# Tuning a minibinder against uroporphyrinogen-III synthase

Target, uroporphyrinogen-III synthase from Paracoccaceae: MATQSRMPILLTRPQAQSERFAADLERARPGVAEIMISPLMAPDLVLRDVPAGPFSGVIFSSETGVEAALPFRASLPDLAYCVGDRTAAAAAAAGFRPVPAEGDAESMIRLIRGEAPAGRLIHLHGEDTRGDVAQRLTAAGIETVSVIAYRQVPQAMSAAAEVLLKGQGGVIVPLFSPRTASLFCAAYRAIGGKAPLGVVAMSKAVDANVDLPSVRMRKVALNPDAPSMRRAVVALIDAGPPG

Starting minibinder, 94 residues: MDFDESEYIKLANYNGDDYGPGEGGTLYYNIKTKEFYVRDMQLNLYPVDPENYDKMSDLEEIAEYLVENKEEVIEKLEAGETVIIDDLKIKFKR

Modelled complex:
């Protein structure tokens, strides 16, 4: 039986992923630990103006694109072609009339071509290496304007996470990729972190990217999946604080 | 590189918001080369390898795992197993 305060868990993946992991952990082991979320990457919403219309429809390839559109909802048409069901649900919640495709760009292009909407479309999407969804639709006779609406940027730890990591109590840190592990280590060093760390890595490659002397406990999940990560986290909690 | 759908098995669509703010895409396996590929929302096709991680940052965890464990994952997929990496379930879909 545990006779000491349990170590908190610090989740550093993007907000939605962190919330899902936290919810699943709470469901599996209610009240097992305090969970703090401090994403190290977040979207930066960069849409400032909607190009002159009229537009017959908007295209969303992500929930983040829908979020970026919210301040401009009144300037955008109701019809929203969405890459898949989750994006369509977000669009509906934002007051659009969504039409979902089957989860990929090809299915979305097929859907739009099959409906053959009159007028121009606008695609609000993230900053990335250029492909040509808008170009392919335009070449097929459906004029489509491509607009960058958000970009992915690094984000500093929250003030609460800094306090936690500068303290003396142990902190459990689940890490899911070598890049995320490297970002965490850099952030930990930058704030002058002192907390003893219990690291749970999704794989040996992830574990190998954690090069902090403050790591006192390490565990690699048996399988590279969320249930195995949760079990490894619980195992570290049950073992007790490293000191 | 050319996309001949007959040479690829679709493994999964991935939602960019699930793995990082991004637009998502589709994970494929090429039957002939025995390599994994990502086709992004802009229809670009990239092999899953370390030099392309910046092209698939919204699938980073899965891409790095696939590189490190390629032969084991292929063996399981060829045996008809579903492989789960993080939250993503992949299997040969026909």
């Amino acid at each position: 039986m545990a006779t000491q305060s349990r170590m908190p868990i610090l989740l550093t993946r993007p907000q939605a992923q962190s919330e899902r992991f936290a919810a699943d952990l709470e469901r599996a082991r209610p009240g097992v630990a305090e969970i703090m979320i401090s994403p190290l990457m977040a979207p930066d919403l960069v849409l400032r103006d909607v190009p002159a219309g009229p537009f017959s429809g908007v295209i969303f390839s992500s929930e983040t694109g829908v979020e970026a559109a919210l301040p401009f909802r009144a300037s955008l048409p109701d019809l929203a072609y969405c890459v898949g069901d989750r994006t369509a649900a977000a669009a509906a919640a934002a007051g659009f009339r969504p039409v979902p495709a089957e989860g990929d760009a090809e299915s979305m292009i097929r859907l739009i071509r099959g409906e053959a909407p009159a007028g121009r479309l606008i695609h609000l999407h993230g900053e990335d290496t250029r492909g040509d969804v808008a170009q392919r639709l335009t070449a097929a006779g459906i004029e489509t304007v491509s607009v960058i609406a958000y970009r992915q940027v690094p984000q500093a730890m929250s003030a609460a996470a800094e306090v936690l990591l500068k303290g003396q109590g142990g902190v459990i840190v689940p890490l899911f990729s070598p890049r995320t592990a490297s970002l965490f280590c850099a952030a930990y060093r930058a704030i002058g972190g002192k907390a003893p760390l219990g690291v749970v890595a999704m794989s040996k490659a992830v574990d190998a990217n954690v090069d902090l002397p403050s790591v006192r406990m390490r565990k690699v999940a048996l399988n590279p999946d969320a249930p195995s990560m949760r079990r490894a986290v619980v195992a570290l909690i049950d073992a007790g604080p490293p000191g | 590189m050319d996309f001949d759908e007959s040479e690829y098995i679709k493994l999964a669509n991935y939602n960019g918001d699930d793995y990082g703010p991004g637009e998502g895409g589709t994970l494929y396996y090429n039957i002939k080369t025995k390599e994994f590929y990502v086709r992004d929302m802009q229809l670009n096709l990239y092999p899953v390898d370390p030099e392309n991680y910046d092209k698939m940052s919204d699938l980073e965890e899965i891409a790095e795992y696939l590189v490190e464990n390629k032969e084991e994952v292929i063996e399981k997929l060829e045996a008809g197993e579903t492989v789960i990496i993080d939250d993503l379930k992949i299997k040969f879909k026909r």

The site on the target combines arginines (R13, R20, R86, R179), an acidic stretch (E102, D104, E106) and small nonpolar surfaces (V83, A105, P178, P224). All structures and binding effects here are predicted by computation, not measured. Each candidate is made from the best design so far and compared with it, and only substitutions that improve on it are carried forward.

## The loops and adjoining strands

The first candidate is P21E+D86N, and its predicted effect is negative. Both positions lie in loops. E21 rests against target Q152, as the proline does. N86 gains packing with target M202 and keeps a backbone hydrogen bond to P224, but loses the one to A226 and the salt bridge to R13. The bridge from binder E60 to target R179 also disappears. Lost charge pairing or a looser loop could be responsible.

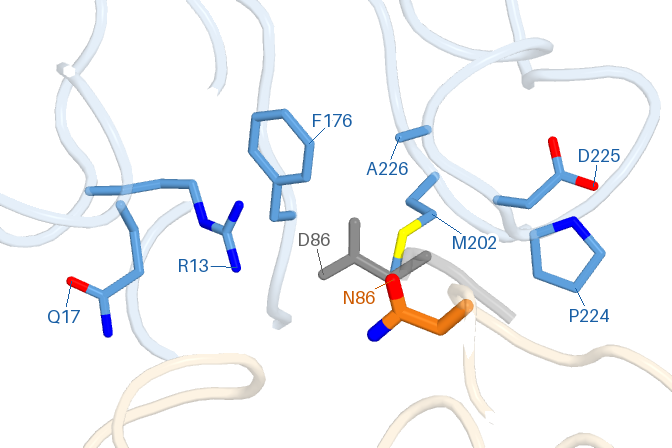
D86N near target R13, M202, P224 and A226, with the old side chain gray, the new one orange and target residues blue. Here and below, any dashes link polar atoms that lie close in one sampled model; the description keeps to bonds found in a majority of the models.

E23D has a positive predicted effect. At this loop position, glutamate hydrogen bonds to target S61 and the G126 backbone and lies against H125. Aspartate instead packs against target Y150 and hydrogen bonds to it. The charge is unchanged, so the shorter reach probably suits this spot better. E23D is carried forward.

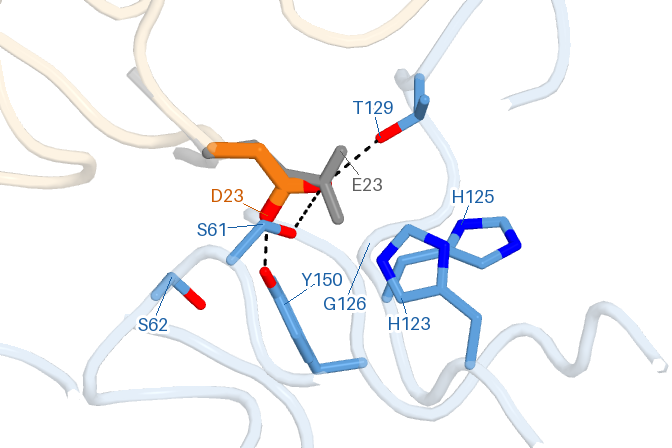
E23D among target S61, H125, G126 and Y150.

For M41A, the predicted effect is negative. The binder's loop methionine lies against target S61 and V83, whereas alanine only grazes A105 and V133. New polar contacts appear elsewhere, including a salt bridge from binder D87 to target R20, but they apparently cannot replace a long side chain filling this space.

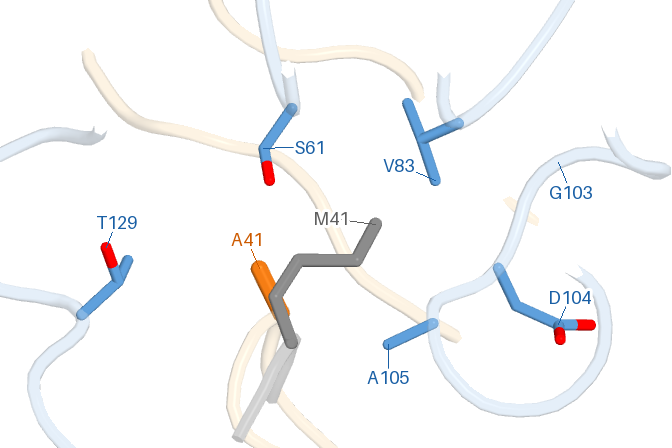
M41A beside target S61, V83 and A105.

G25A gives a strongly negative predicted effect. Neither residue makes a lasting target contact from this position in strand 2, so direct contacts do not explain the result. Glycine may allow a backbone shape or tight internal packing that a methyl group disturbs.

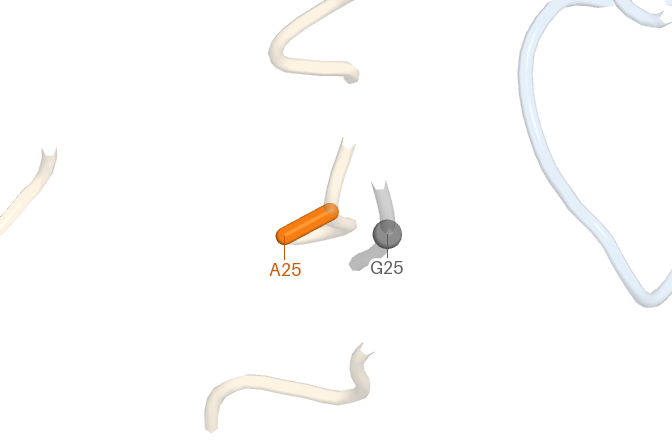
G25A, with no target residue near enough to draw.

With D40L, the predicted effect is negative. Aspartate in strand 3 has no regular partner on the target, and leucine gains one in T129. Meanwhile, binder N13 loses its hydrogen bond to the target E102 backbone, and binder D17 meets target E63, gaining a hydrogen bond but bringing like charges together. These shifts may outweigh the added packing.

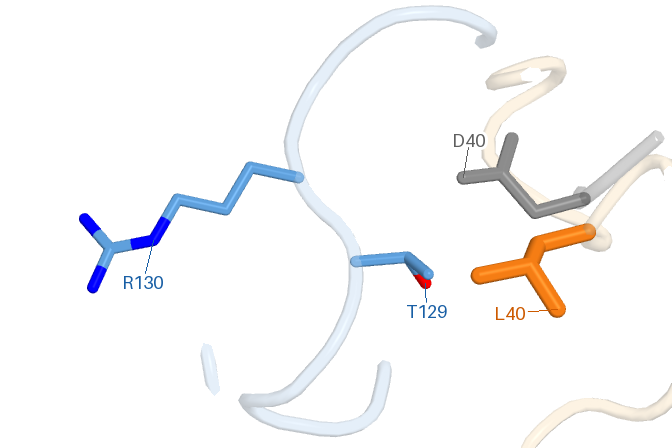
D40L next to target T129 and R130.

## The helix and the surrounding strands and loops

The predicted effect of I85K is strongly negative. Isoleucine in strand 5 only brushes target M202 and P224, yet the lysine variant cannot be placed reliably on the target. The isoleucine may mainly support the binder's own fold, a job for which a charged side chain is poorly suited.

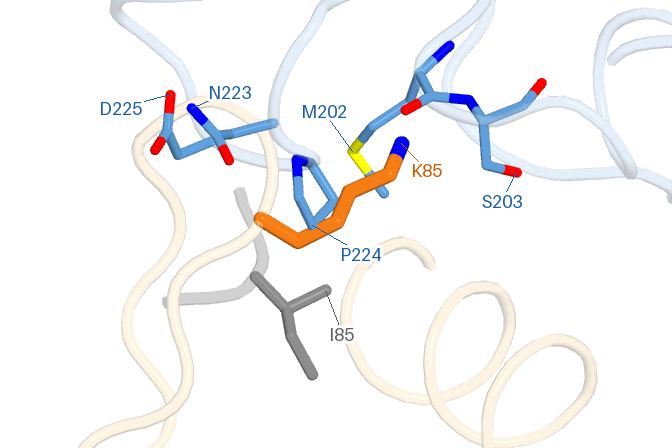
I85K laid onto the earlier design's pose, near target M202 and P224.

Next comes E60D+Y65W, with a strongly negative predicted effect. Both positions sit in helix 1. The shorter D60 nearly loses touch with target R179, while W65 meets target P224 just as tyrosine does. Reduced reach, extra ring bulk with no new partner, or both could account for the loss.

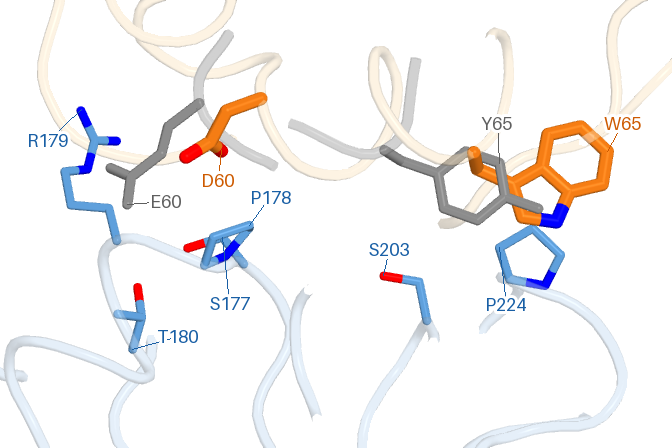
E60D+Y65W near target R179, S203 and P224.

G22F is a loop substitution whose predicted effect is negative. Phenylalanine turns a glancing contact with target Q152 into proper packing, so the contacts alone do not explain the decline. The loop may need glycine's backbone freedom more than an aromatic ring against a polar side chain.

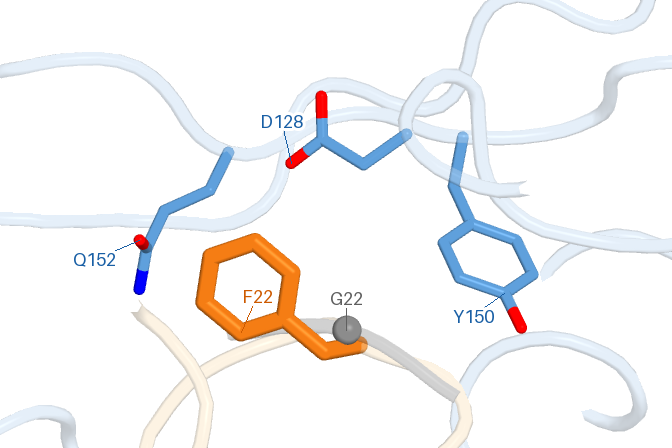
G22F beside target D128, Y150 and Q152.

For E60K+E61K, the predicted effect is large and negative. In the best design so far, these helix glutamates face arginines: E60 lies along target R179, and E61 forms a salt bridge with target R13 while touching F176. With two lysines, no dependable binding arrangement emerges. Charge repulsion is a likely cause, though the share of each substitution is unknown.

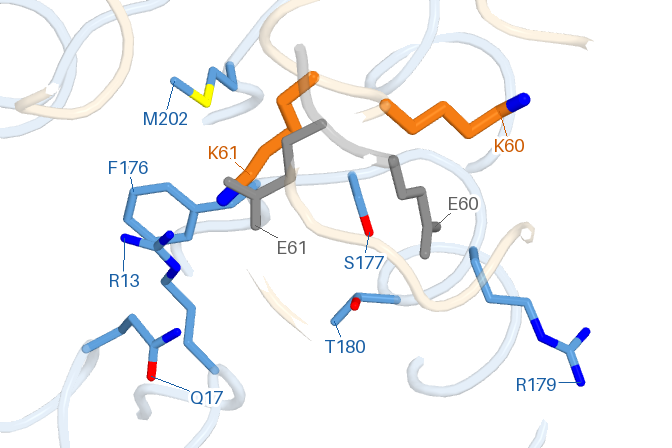
E60K+E61K near target R13, F176 and R179.

K10I has a strongly negative predicted effect. Lysine in strand 1 forms a salt bridge with target D104, and isoleucine makes no lasting contact in its place. A new bridge from binder E5 to target R110 does not rescue the candidate. This suggests that a long, positive side chain matters opposite the acidic stretch.

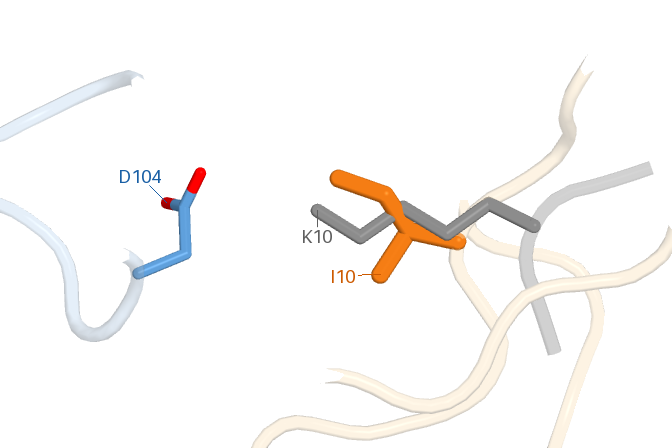
K10I opposite target D104.

Combining two loop substitutions as D23A+D86Q gives a strongly negative predicted effect. Alanine cannot make the hydrogen bond from D23 to target Y150, and glutamine lacks the charge that pairs D86 with target R13. The variant's position on the target is uncertain, so these are only possible causes, and neither substitution can be singled out.

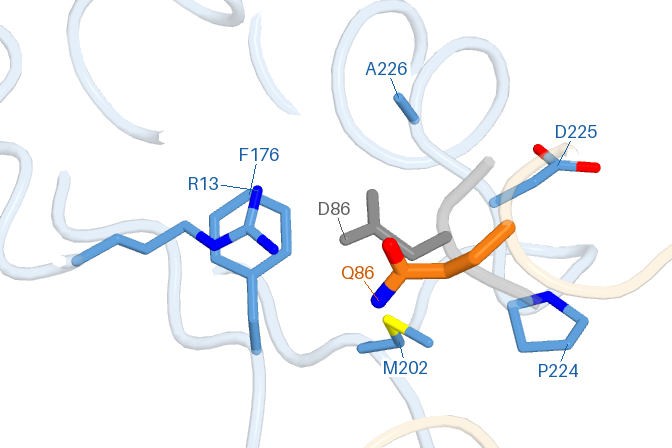
D86Q near target R13, M202, P224 and A226.

With Q42Y, the predicted effect is strongly negative. The loop glutamine lightly touches target H123 and the stretch from T129 to D132, while the tyrosine variant yields no trustworthy complex. A rigid ring may not fit where a slim, flexible amide does. Light contact need not mean spare room.

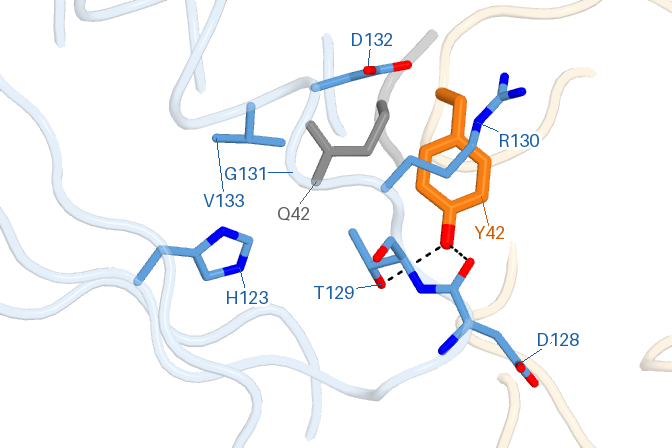
Q42Y beside target H123, T129, R130, G131 and D132.

## The strands facing the acidic stretch

N13D+E64M has a negative predicted effect. N13, in strand 1, hydrogen bonds to the target E102 backbone and rests on G103. Aspartate lacks the amide donor, loses these contacts and puts a negative charge near target D104. In the helix, M64 keeps the packing against target P178. The contacts point toward position 13, although the pair does not isolate it.

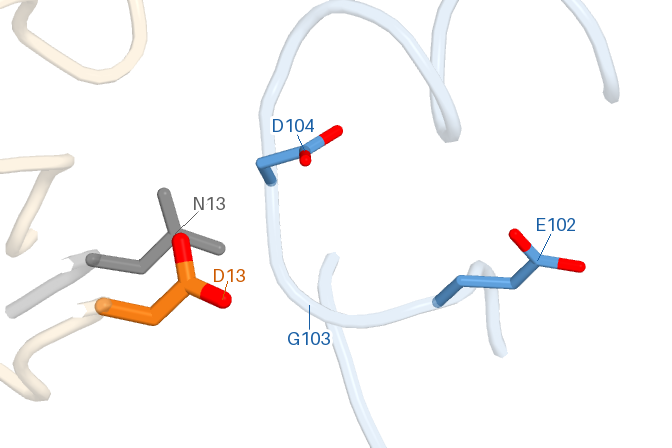
N13D opposite target E102, G103 and D104.

The predicted effect of N13S+L43A is negative. Serine stays against target G103 and exchanges the E102 backbone bond for a hydrogen bond to D104. In strand 4, leucine covers target A105, E106 and R136, whereas alanine scarcely reaches the latter two. Lost packing is a plausible cost, but the altered hydrogen bond may also contribute.

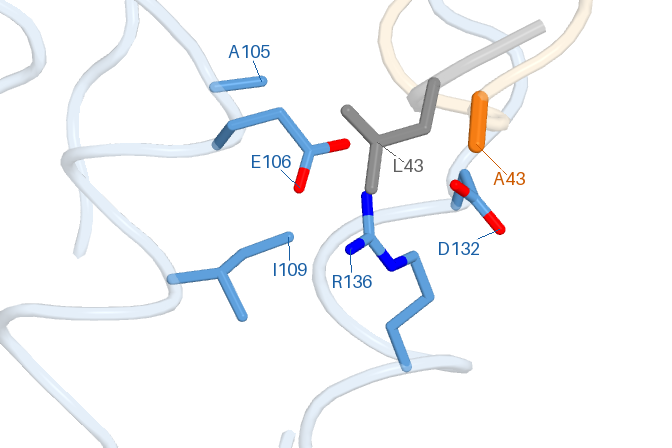
L43A near target A105, E106 and R136.

For M1D+N13D, the predicted effect is negative. The binder's first residue goes from no stable contact to a faint one with target R136. D13 keeps its contact with target G103 here, but again loses the E102 bond and sits near D104. Seeing this with two different companion substitutions strengthens the inference that an acid is unwelcome at position 13.

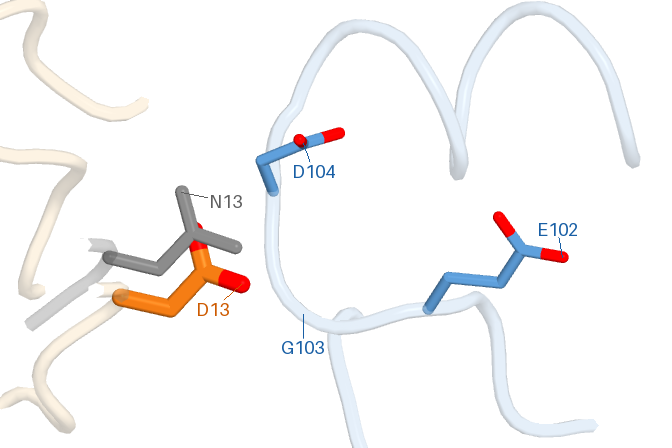
N13D alongside target E102, G103 and D104.

## The loops and helix beside the target's prolines and arginines

P21D+N44D carries a strongly negative predicted effect. The binder's loop proline sits against target M41 and Q152, and N44 in strand 4 just reaches target R130. The variant has no reliably modelled placement. Losing proline's rigidity and nonpolar surface could matter, which would also fit the earlier candidate containing P21E, but position 21 is never changed alone.

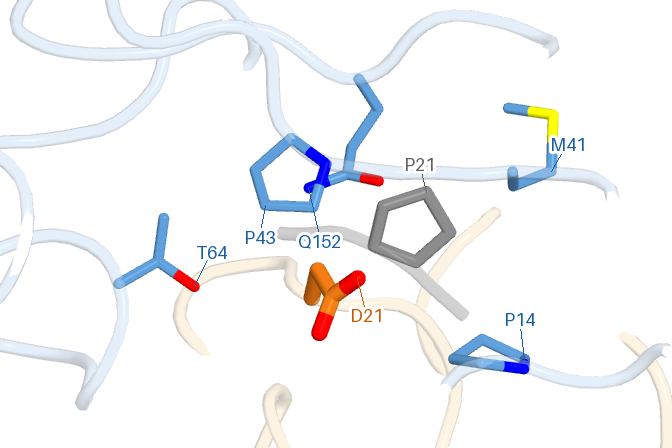
P21D near target P14, M41 and Q152.

E64V+D86N carries a positive predicted effect. In the helix, valine keeps the contact with target P178, and a compact nonpolar side chain plausibly suits that ring. N86 again gives up the target R13 salt bridge and A226 backbone bond, keeps the P224 bond and packs against M202. The backbone of binder G16 also gains a hydrogen bond to target R86.

Both substitutions are carried forward. D86N now appears in both a losing and a winning pair, on different backgrounds, so its own contribution remains unresolved.

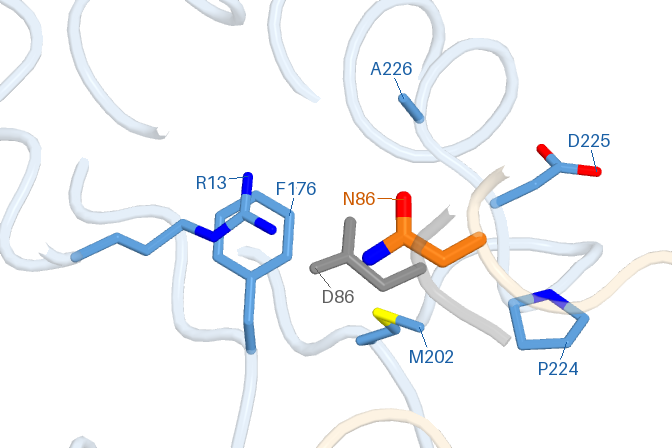
D86N among target R13, M202, P224 and A226.

With N15W, the predicted effect is strongly negative. The loop asparagine leans on target R86, and tryptophan extends that contact to V83, G84 and G103. Its binder neighbours lose out, however: G16 drops its hydrogen bond to target R86, D17 its packing with target P14, and D18 its salt bridge with target R20. The large ring probably gains its contacts by displacing the loop.

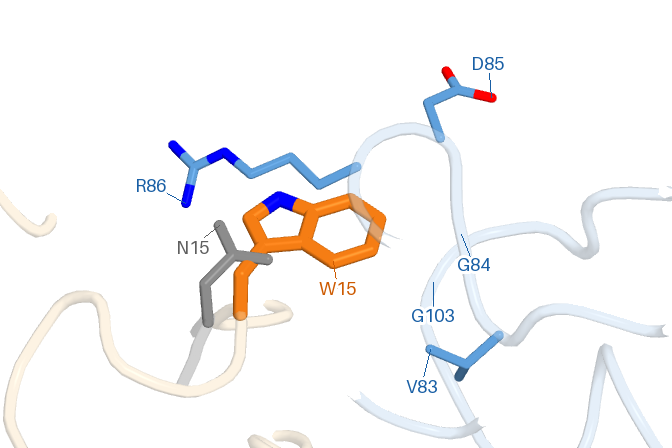
N15W beside target V83, G84, R86 and G103.

## The interface as a whole

The best design overall is E23D+E64V+D86N. It is predicted to be far better than the starting design, and its interface is modelled with confidence.

Final sequence: MDFDESEYIKLANYNGDDYGPGDGGTLYYNIKTKEFYVRDMQLNLYPVDPENYDKMSDLEEIAVYLVENKEEVIEKLEAGETVIINDLKIKFKR

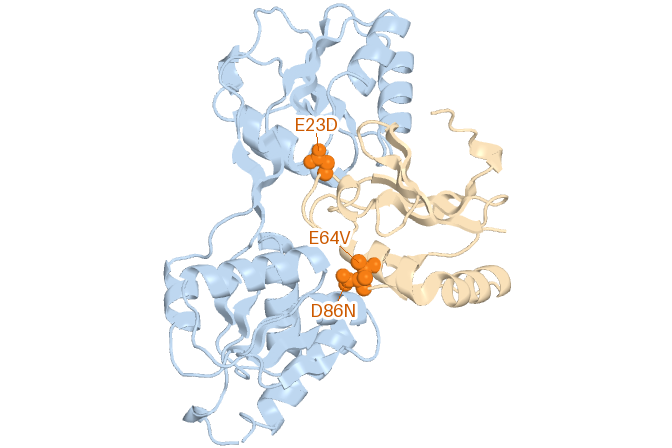
The final complex, with the target pale blue, the binder pale orange and the side chains of E23D, E64V and D86N as orange spheres.

The predictions favor charges matched to each part of the site. Binder K10 and R39 pair with target D104 and E106, while binder D18 pairs with target R20 and R86, and binder E61 with target R13. Glutamate is also retained at position 60, near target R179. Position 23 does better with aspartate than glutamate, facing target Y150, and a neutral amide appears to suit position 13.

For packing, they favor substantial nonpolar side chains at binder positions 41 and 43, against target V83 and A105, with P21 and Y65 retained. V64 and N86 are supported as a pair, against target P178 and M202.

The predictions argue against lysines at binder positions 60 and 61 together or at 85, an acid at 13, leucine at 40, and removing the charge at 10. They also favor keeping G22 and G25 and avoiding large aromatic rings at loop positions 15, 22 and 42, even where a ring adds contact with the target.